The target is a SoxZ domain-containing sulphur oxidation protein from Alphaproteobacteria, possibly one domain of it: MSTPRIRLPESASEGEEIEIRTLLTHPMITGVSSDDPRDMLTRFEARMNGETVFAYDFANGSAANPTFIFFVRAAAPGEFSFTWTHEDGQSVSAEESVRIS

The starting binder is an antibody Fv: VH: DVQLQESGPSLVKPSQTLSLTCSVTGDSISSNVWSWIRKFPGNRLEYMGYVTPSGSAKYNPSLKSRISITRDTSKNQYYLDLNSVTTEDTATYYCANYALDYWGQGTLVTVSA VL: DIVLTQSPATLSVTPGNSVSLSCRASQSLDGFFHWYQQKSHESPRLLIKYTSMRASGIPSRFSGSGSGTDFTLSINSVETEDFGMYFCQQDRQYPLTFGGGTKLEIK

The two are predicted to dock like this:
């Protein structure tokens, strides 16, 4: 689909609350009231250092172009992954790093 | 259903501390991030800073040495303190959630001798 | 800080006509860009988030577009209730900043 857009700081102190913003351009078409084929995401998940820190399960009422704002307490090594999972099993992901001091 | 309301003095003298309260209803202050914004005469908006659920705060660098944003979860309120004010701090002050889609009505604070 | 420059400063329009408001950023925003309306004696109201997504309850006559550093708010068939101030805002980089505003007024 499209490239995810991720905003997070370049660096943080250990234990600092950091803001993460995400945006994925995606139509979220249910196929119920339209001729367009169904095209829906089912889940968003953010992980820091392998551990889930935020997740959202999409529903039929979910709006197009999903966006999220959430805060995470930073911890070393500061490796983040962001995954959007589609109903067909495919996914789009992005990885980011925050320098933790 | 989230509502924010600013309160505090409408007149502050130069060199004093401007202190404002934001009262929040319809949401718990300890579960979200809350902001202060001000609008100067002439329609210039300035984002002042925020306070997080843990009580930590982040400030616009232009105000860093003068500003403090704190909260009281038992009263469901958060606060703005701006030290050493001058007439250039005359503005309408707004409280808002971090996403800036819920705003208080705003309160005009005039700094004058 | 990221500077947002709005133009024109004032825009006079007869109700029923369409208008476009411009906002230019000092650096690329990656879609982290929003529009607000503020009518007299009211608080700012979010109109468009993330460049082109209408906020809840915003009429379809409002639309946003743009990319990189250049952004446009379009209002089709302006209604009398639309007159007031319009501000752009970025949250790509802290601190969050606003444009200087465009006043939309009746011609």
């Amino acid at each position: 689909m499209s490239t995810p857009r991720i905003r997070l700081p370049e660096s943080a102190s250990e234990g600092e609350e950091i803001e993460i913003r995400t945006l994925l351009t995606h139509p979220m078409i249910t196929g119920v009231s339209s001729d367009d084929p169904r095209d829906m995401l089912t889940r968003f998940e953010a992980r820091m250092n392998g551990e889930t820190v935020f997740a959202y399960d999409f529903a039929n009422g979910s709006a197009a172009n999903p966006t999220f704002i959430f805060f995470v307490r930073a911890a070393a090594p500061g490796e983040f992954s962001f995954t959007w999972t589609h109903e067909d099993g495919q996914s789009v992901s992005a990885e980011e790093s925050v320098r933790i001091s | 259903d989230v509502q924010l309301q600013e309160s505090g003095p409408s007149l502050v003298k130069p060199s004093q501390t401007l202190s404002l309260t934001c009262s929040v209803t319809g949401d718990s202050i300890s579960s979200n991030v809350w902001s202060w914004i001000r609008k100067f005469p002439g329609n210039r908006l300035e984002y002042m800073g925020y306070v997080t659920p843990s009580g930590s705060a982040k400030y616009n660098p232009s105000l860093k040495s003068r500003i403090s944003i704190t909260r009281d979860t038992s009263k469901n309120q958060y606060y703005l303190d701006l030290n050493s004010v001058t007439t250039e701090d005359t503005a309408t002050y707004y409280c808002a959630n971090y996403a800036l889609d819920y705003w208080g009505q705003g309160t005009l604070v005039t700094v004058s001798a | 800080d990221i500077v947002l420059t709005q133009s024109p400063a004032t825009l006079s329009v007869t109700p029923g006509n369409s208008v476009s408001l411009s906002c230019r950023a000092s650096q690329s925003l990656d879609g982290f860009f929003h529009w607000y309306q503020q009518k007299s004696h009211e608080s700012p109201r979010l109109l468009i988030k993330y460049t082109s997504m209408r906020a809840s309850g915003i009429p379809s006559r409002f639309s946003g577009s743009g990319s990189g550093t250049d952004f446009t708010l379009s209002i089709n068939s302006v209604e009398t209730e639309d007159f007031g101030m319009y501000f752009c805002q970025q949250d790509r980089q802290y601190p969050l900043t606003f444009g200087g505003g465009t006043k939309l007024e009746i011609k």

The site lies mostly on the target's strands, where Arg5, Arg7, Arg21, Glu17 and Glu19 accompany nonpolar Leu23, Ile69 and Phe71. The heavy chain covers the glutamates and Phe71, while the light chain faces those arginines. Binder residues are marked heavy or light, unmarked residues are the target's, and numbering is sequential along each chain rather than by an antibody scheme. All structures and binding outcomes here are computed, not measured in an assay.

Step 1. What follows from glutamine in place of light Asp30 in CDR-L1, with glutamine in place of light Arg92 and aspartate in place of light Gln93 in CDR-L3?

Prediction: The calculation strongly disfavors the trio, so the starting design stays. Originally, light Arg92 makes a backbone hydrogen bond to Arg7, while light Asp30 and light Gln93 only graze Arg5 and Arg7, respectively. The variant cannot be placed reliably on the target, and no single substitution can be blamed.

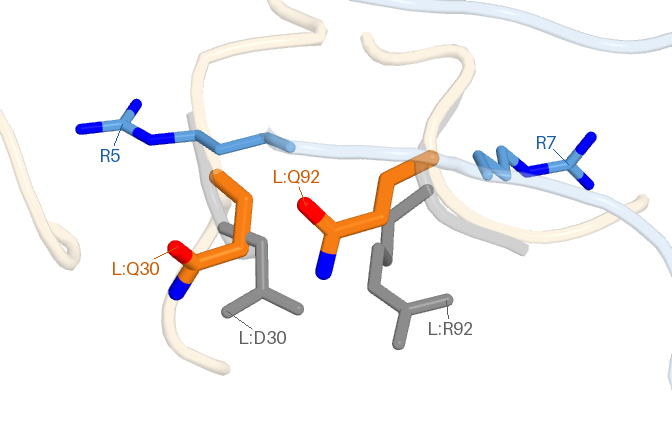
Glutamines in place of light Asp30 and light Arg92 near Arg5 and Arg7, with old side chains gray, new ones orange and target residues blue. Throughout, dashed lines are the polar contacts of just the one model drawn; the text counts only contacts that most of the models share.

Step 2. How does threonine in place of heavy Tyr98, in CDR-H3, fare?

Prediction: Predicted affinity is higher, and this becomes the best design so far. The tyrosine hydrogen-bonds to Glu19 and rests against Glu19, Ile69 and Phe71. Threonine gives up that packing but keeps a bond to Glu19 and adds a backbone hydrogen bond to Arg21. A shorter hydroxyl-bearing side chain may let the loop sit closer.

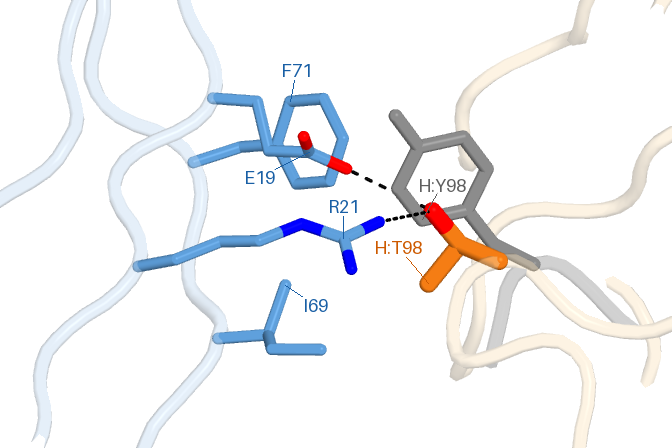
Threonine in place of heavy Tyr98, with Glu19, Arg21, Ile69 and Phe71.

Step 3. What does tyrosine in place of light Arg92 do?

Prediction: The variant is inferior by the score and is dropped. In the best design so far, the arginine now only brushes Arg7, whereas tyrosine makes a backbone hydrogen bond to it. That apparent gain does not explain the decline.

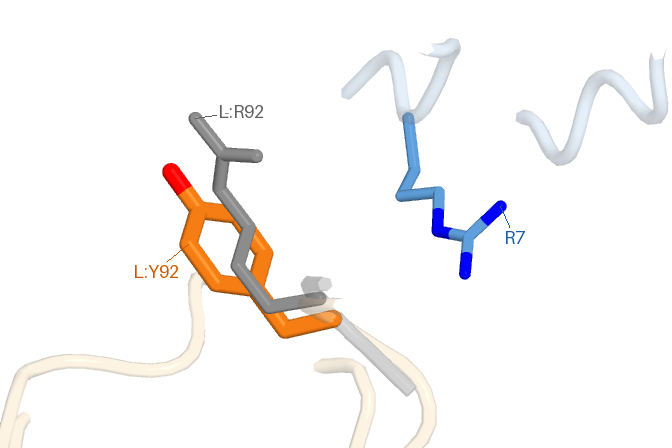
Tyrosine in place of light Arg92, beside Arg7.

Step 4. What is the effect of proline in place of heavy Ser54, in CDR-H2?

Prediction: Modelled affinity is lower, so serine stays. Serine hydrogen-bonds to both Glu17 and Arg73, while proline merely leans on Glu17. Proline has neither a hydroxyl nor a backbone NH to donate, which probably makes it a poor partner for this charged patch.

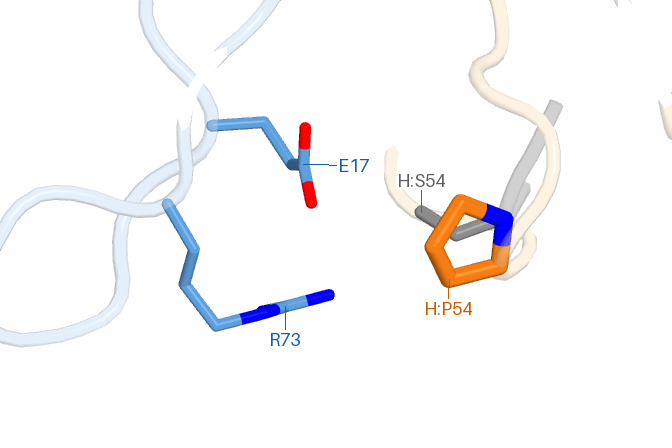
Proline in place of heavy Ser54, with Glu17 and Arg73.

Step 5. What happens with leucine in place of light Gly31, in CDR-L1?

Prediction: The calculation favors it, and leucine is carried forward. Glycine hardly reaches Arg5, but leucine lies against both Arg5 and Leu23. It plausibly fills vacant space, since the carbon stretch of an arginine can join a nearby leucine in offering a nonpolar surface.

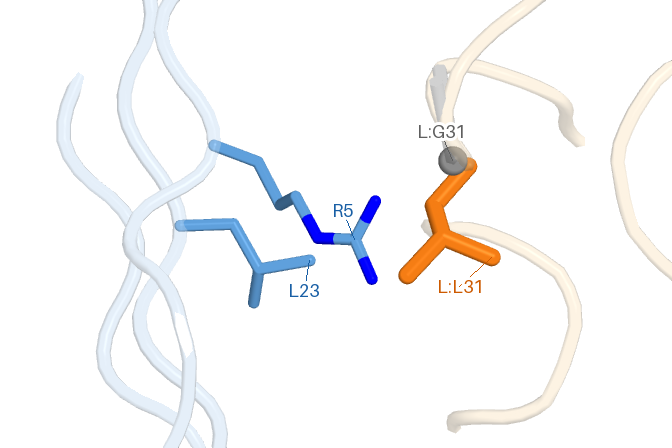
Leucine in place of light Gly31, with Arg5 and Leu23.

Step 6. With light Leu31 present, how does tyrosine in place of light Arg92 fare?

Prediction: Predicted affinity is again lower, and arginine remains. As before, a faint touch on Arg7 becomes a backbone hydrogen bond, leaving the loss unexplained. An extra hydrogen bond does not guarantee a better design.

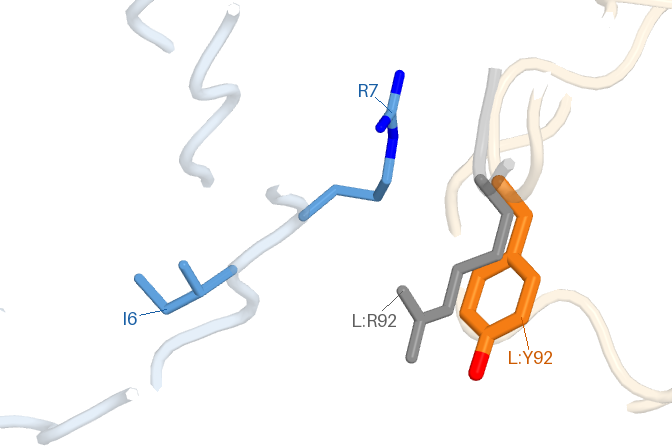
Tyrosine in place of light Arg92, with Ile6 and Arg7.

Step 7. What comes of phenylalanine in place of heavy Tyr50 in CDR-H2, valine in place of heavy Ala99 in CDR-H3, and asparagine in place of light Asp30?

Prediction: This set is far inferior by the score and is discarded. Beforehand, heavy Tyr50 sits against Phe71, heavy Ala99 grazes Ile69, and light Asp30 now forms a salt bridge with Arg5. The variant has no dependable bound model. Removing the charge opposite Arg5 may contribute, but the effects cannot be separated.

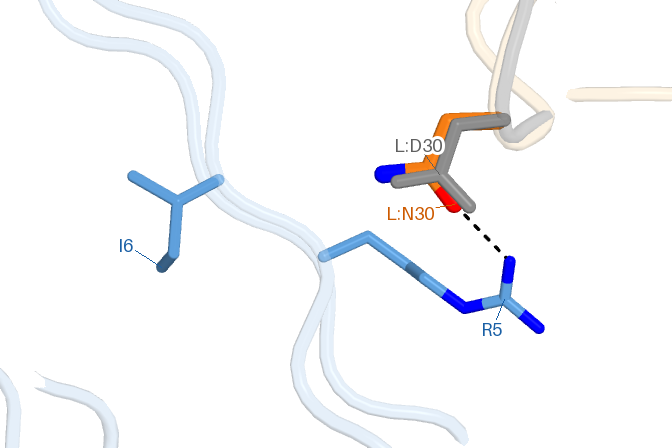
Asparagine in place of light Asp30, with Arg5 and Ile6.

Step 8. What about serine in place of heavy Thr98, methionine in place of heavy Ala99, and tyrosine in place of light Asp30?

Prediction: Computed affinity is much lower, and none is kept. The substitutions affect the threonine bonded to Glu19 and Arg21, the small alanine near Ile69, and the aspartate paired with Arg5. Added bulk or lost charge could be responsible, though the new complex is too uncertain to tell.

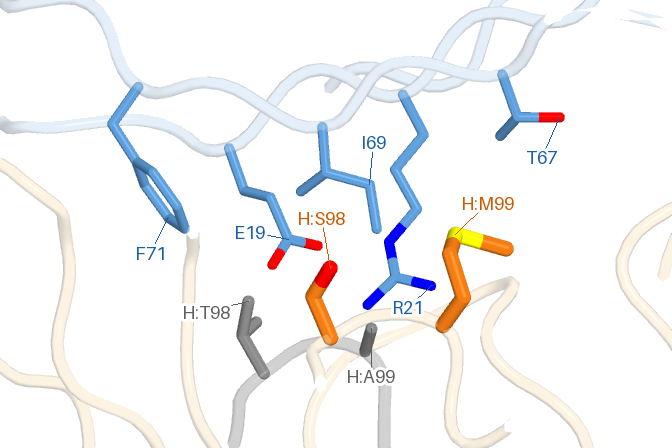
Serine in place of heavy Thr98 and methionine in place of heavy Ala99, with Glu19, Arg21, Ile69 and Phe71.

Step 9. What results from isoleucine in place of light Met53 in CDR-L2, with serine in place of light Asp91 and tyrosine in place of light Arg92 in CDR-L3?

Prediction: The combination is superior by the score, and all three enter the best design so far. Light Ile53 keeps methionine's contact with Asn65 but not with Thr67. Light Ser91 still rests on Arg21, giving up aspartate's salt bridge there and its backbone hydrogen bond to Arg7. Light Tyr92 makes a backbone bond to Arg7 and now also lies against it.

Elsewhere, heavy Thr98 gains contact with Phe71, light Lys49 in the framework hydrogen-bonds to Thr67, and light Tyr94 hydrogen-bonds to Glu19. Since light Tyr92 alone is disfavored, its value may depend on its neighbors, perhaps through a resettling of the interface. The credit belongs to the set.

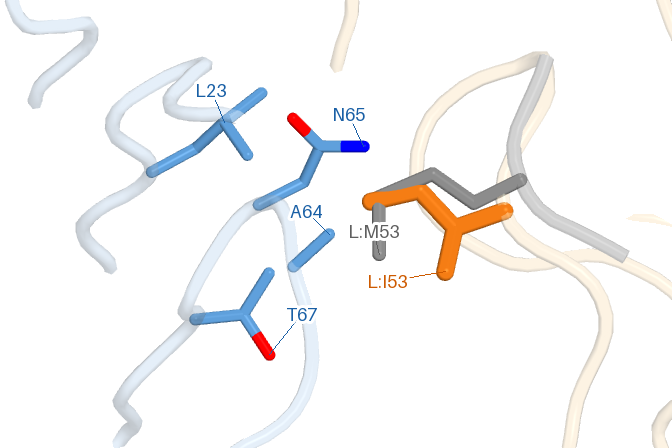
Isoleucine in place of light Met53, with Leu23, Ala64, Asn65 and Thr67.

Step 10. How does glutamate in place of light Asp30 compare?

Prediction: It is disfavored by the calculation, and aspartate stays. Both acids form a salt bridge with Arg5, but only aspartate also nestles against it. The bond from light Lys49 to Thr67 disappears too. Side-chain length therefore seems to matter even when charge is preserved.

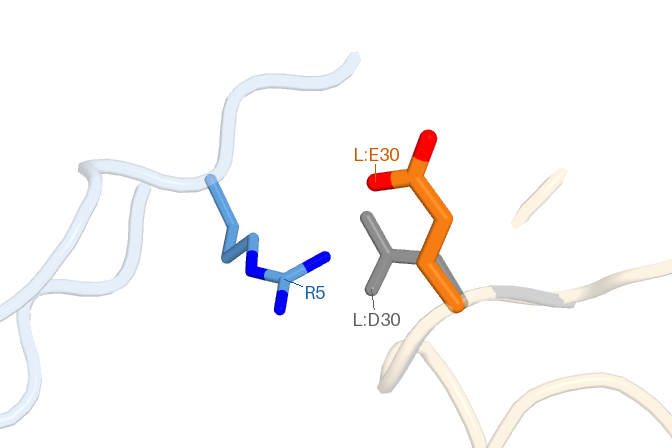
Glutamate in place of light Asp30, beside Arg5.

Step 11. What does alanine in place of heavy Pro53, in CDR-H2, do?

Prediction: Predicted affinity is about the same, and proline is retained. Proline only skims Glu17, and alanine makes no lasting contact with the target. This position appears to contribute little directly, although both its neighbors hydrogen-bond to Glu17.

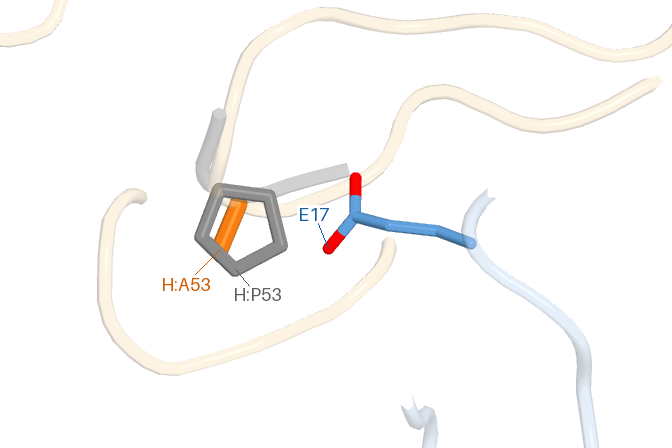
Alanine in place of heavy Pro53, near Glu17.

Step 12. What is the effect of phenylalanine in place of light Tyr50, in CDR-L2?

Prediction: Expected affinity is far lower, so tyrosine stays. Both rings lie against Leu23 and Thr67, and the contacts do not account for the drop. The only chemical difference is the hydroxyl, which seems important despite having no identified partner on the target.

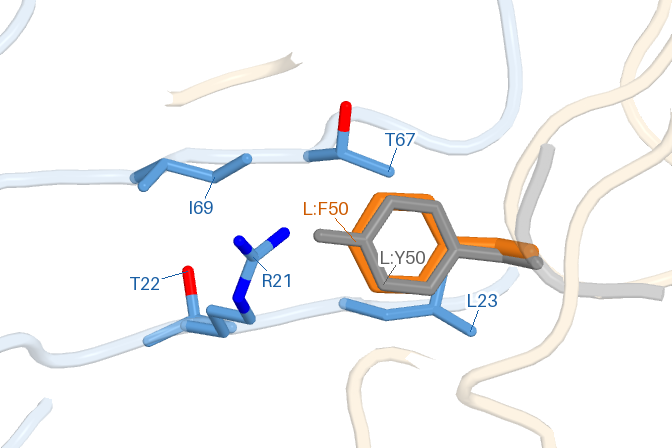
Phenylalanine in place of light Tyr50, with Arg21, Leu23, Thr67 and Ile69.

Step 13. How does leucine in place of light Phe32, in CDR-L1, fare?

Prediction: The calculation strongly disfavors it, and phenylalanine remains. The ring touches Arg5, Ile6, Arg7 and Arg21, whereas the leucine variant finds no convincing placement. A flat aromatic face can stack against arginine's charged group, so nonpolar character alone is probably insufficient here.

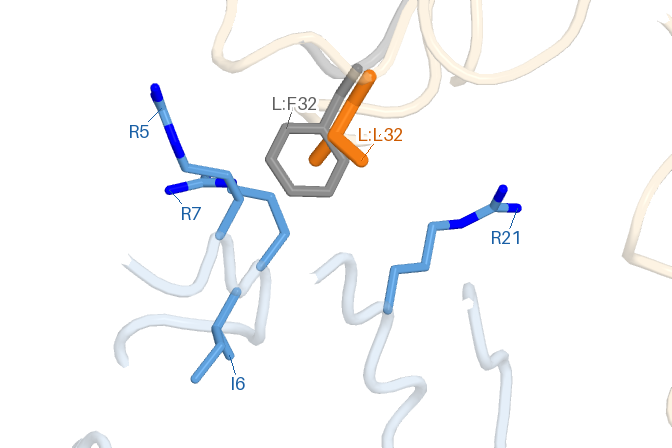
Leucine in place of light Phe32, laid onto the earlier design's pose, with Arg5, Ile6, Arg7 and Arg21.

Step 14. What follows from tyrosine in place of heavy Lys58 in CDR-H2, glutamine in place of light Phe32, and asparagine in place of light Tyr50?

Prediction: By the score this variant is far inferior, and it is set aside. Heavy Lys58 has no stable target contact, but the two light-chain rings cover the arginine cluster, Leu23 and Thr67. No trustworthy complex emerges. Trading those rings for smaller amides is a likely cause, given the single substitutions at both positions.

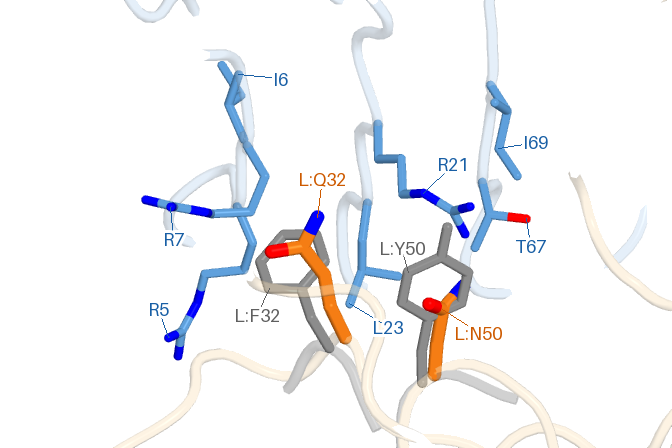
Glutamine in place of light Phe32 and asparagine in place of light Tyr50, laid onto the earlier design's pose, with Arg5, Arg7, Arg21, Leu23 and Thr67.

Step 15. What happens with alanine in place of light Ser91?

Prediction: The calculation has no clear preference, so serine is kept. Either residue sits against Arg21. The serine hydroxyl thus appears dispensable, and a small side chain may be all this spot needs.

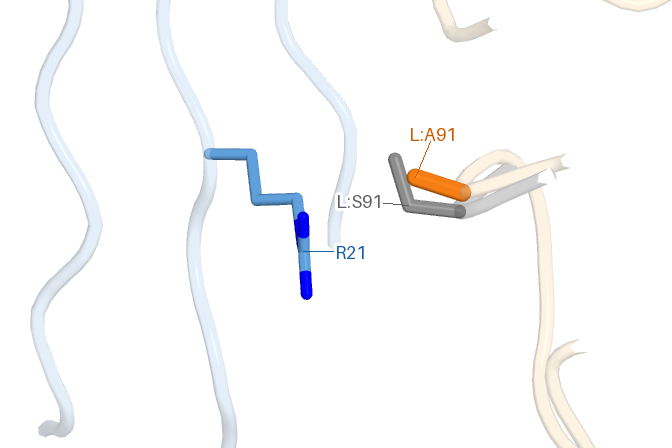
Alanine in place of light Ser91, beside Arg21.

Step 16. What comes of glycine in place of light Leu31, aspartate in place of light Ser91, and leucine in place of light Tyr92?

Prediction: Modelled affinity is much lower, and the best design so far stands. Light Asp91 recovers its salt bridge with Arg21 and backbone bond to Arg7. However, light Gly31 loses touch with Arg5 and Leu23, and light Leu92 keeps only the backbone bond to Arg7. Also gone are the packing of light Asp30 against Arg5 and the bonds from light Lys49 to Thr67 and light Tyr94 to Glu19. The restored charge pair apparently cannot offset these losses.

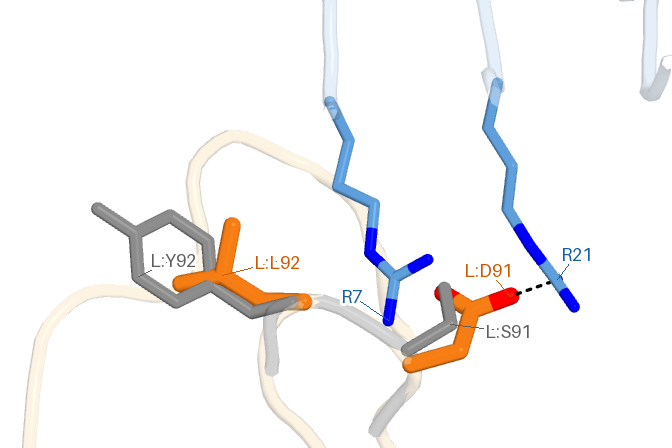
Aspartate in place of light Ser91 and leucine in place of light Tyr92, with Arg7 and Arg21.

Step 17. What about leucine in place of heavy Tyr50, serine in place of light Asp30, and arginine in place of light Tyr50?

Prediction: The set is heavily disfavored by the calculation and is not adopted. It removes one ring from Phe71, the acid from Arg5, and another ring from Leu23 and Thr67. It also brings positive charge toward an arginine-rich surface. Any of these could hurt, and the variant's bound arrangement is unresolved.

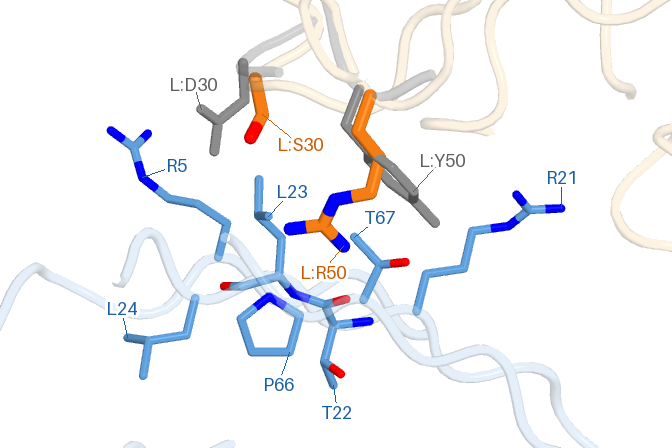
Arginine in place of light Tyr50 and serine in place of light Asp30, laid onto the earlier design's pose, with Arg5, Arg21, Leu23 and Thr67.

Step 18. What does aspartate in place of light Phe32 do?

Prediction: Predicted affinity is far lower, and phenylalanine stays. An acid might seem suited to Arg5, Arg7 and Arg21, yet no reliable complex is modelled. As with leucine, the likely problem is losing the broad ring that spans these arginines and Ile6.

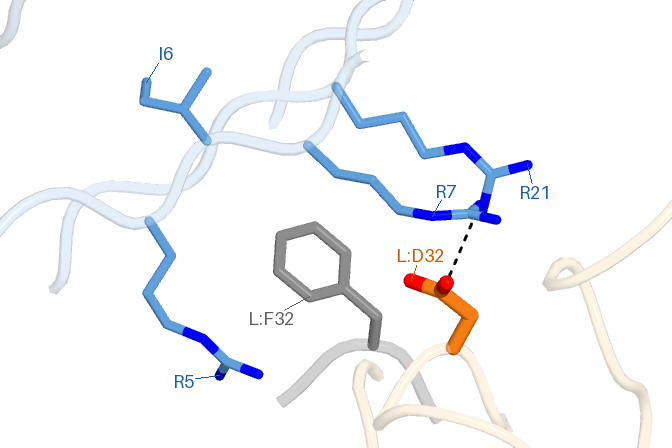
Aspartate in place of light Phe32, with Arg5, Ile6, Arg7 and Arg21.

The best design overall is: VH: DVQLQESGPSLVKPSQTLSLTCSVTGDSISSNVWSWIRKFPGNRLEYMGYVTPSGSAKYNPSLKSRISITRDTSKNQYYLDLNSVTTEDTATYYCANTALDYWGQGTLVTVSA VL: DIVLTQSPATLSVTPGNSVSLSCRASQSLDLFFHWYQQKSHESPRLLIKYTSIRASGIPSRFSGSGSGTDFTLSINSVETEDFGMYFCQQSYQYPLTFGGGTKLEIK

It carries heavy Thr98 and light Leu31, Ile53, Ser91 and Tyr92. It is far superior to the start by the score, and its interface is predicted with confidence.

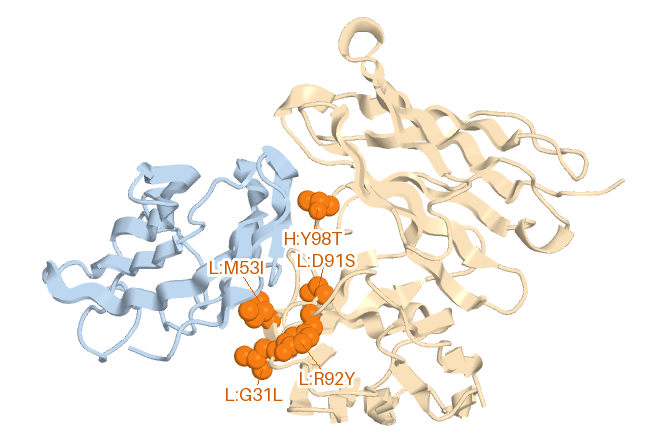
The whole final complex, with the target pale blue, the binder pale orange and side chains that differ from the start as orange spheres.

On the light chain, the predictions favor covering the target's arginines with close-fitting side chains. Light Phe32 supplies an aromatic ring across the cluster, light Asp30 a short acid for Arg5, and light Leu31 nonpolar bulk against Arg5 and Leu23. Light Tyr50, hydroxyl included, is preferred over Leu23 and Thr67. Light Tyr92 is favored in company with light Ile53 and a small residue at light position 91, a setting in which light Lys49 and light Tyr94 add hydrogen bonds.

On the heavy chain, the favored design offers small hydroxyl side chains to the glutamates: heavy Thr52, Ser54 and Ser56 for the target's Glu17, and heavy Thr98 for Glu19. Heavy Val33 and heavy Tyr50 help cover Phe71, though neither is tested alone.

The predictions argue against replacing light Phe32 or light Tyr50, lengthening light Asp30, introducing light Tyr92 by itself, or putting proline at heavy position 54. They also suggest that a salt bridge is a poor trade when it comes with lost packing and hydrogen bonds across the site.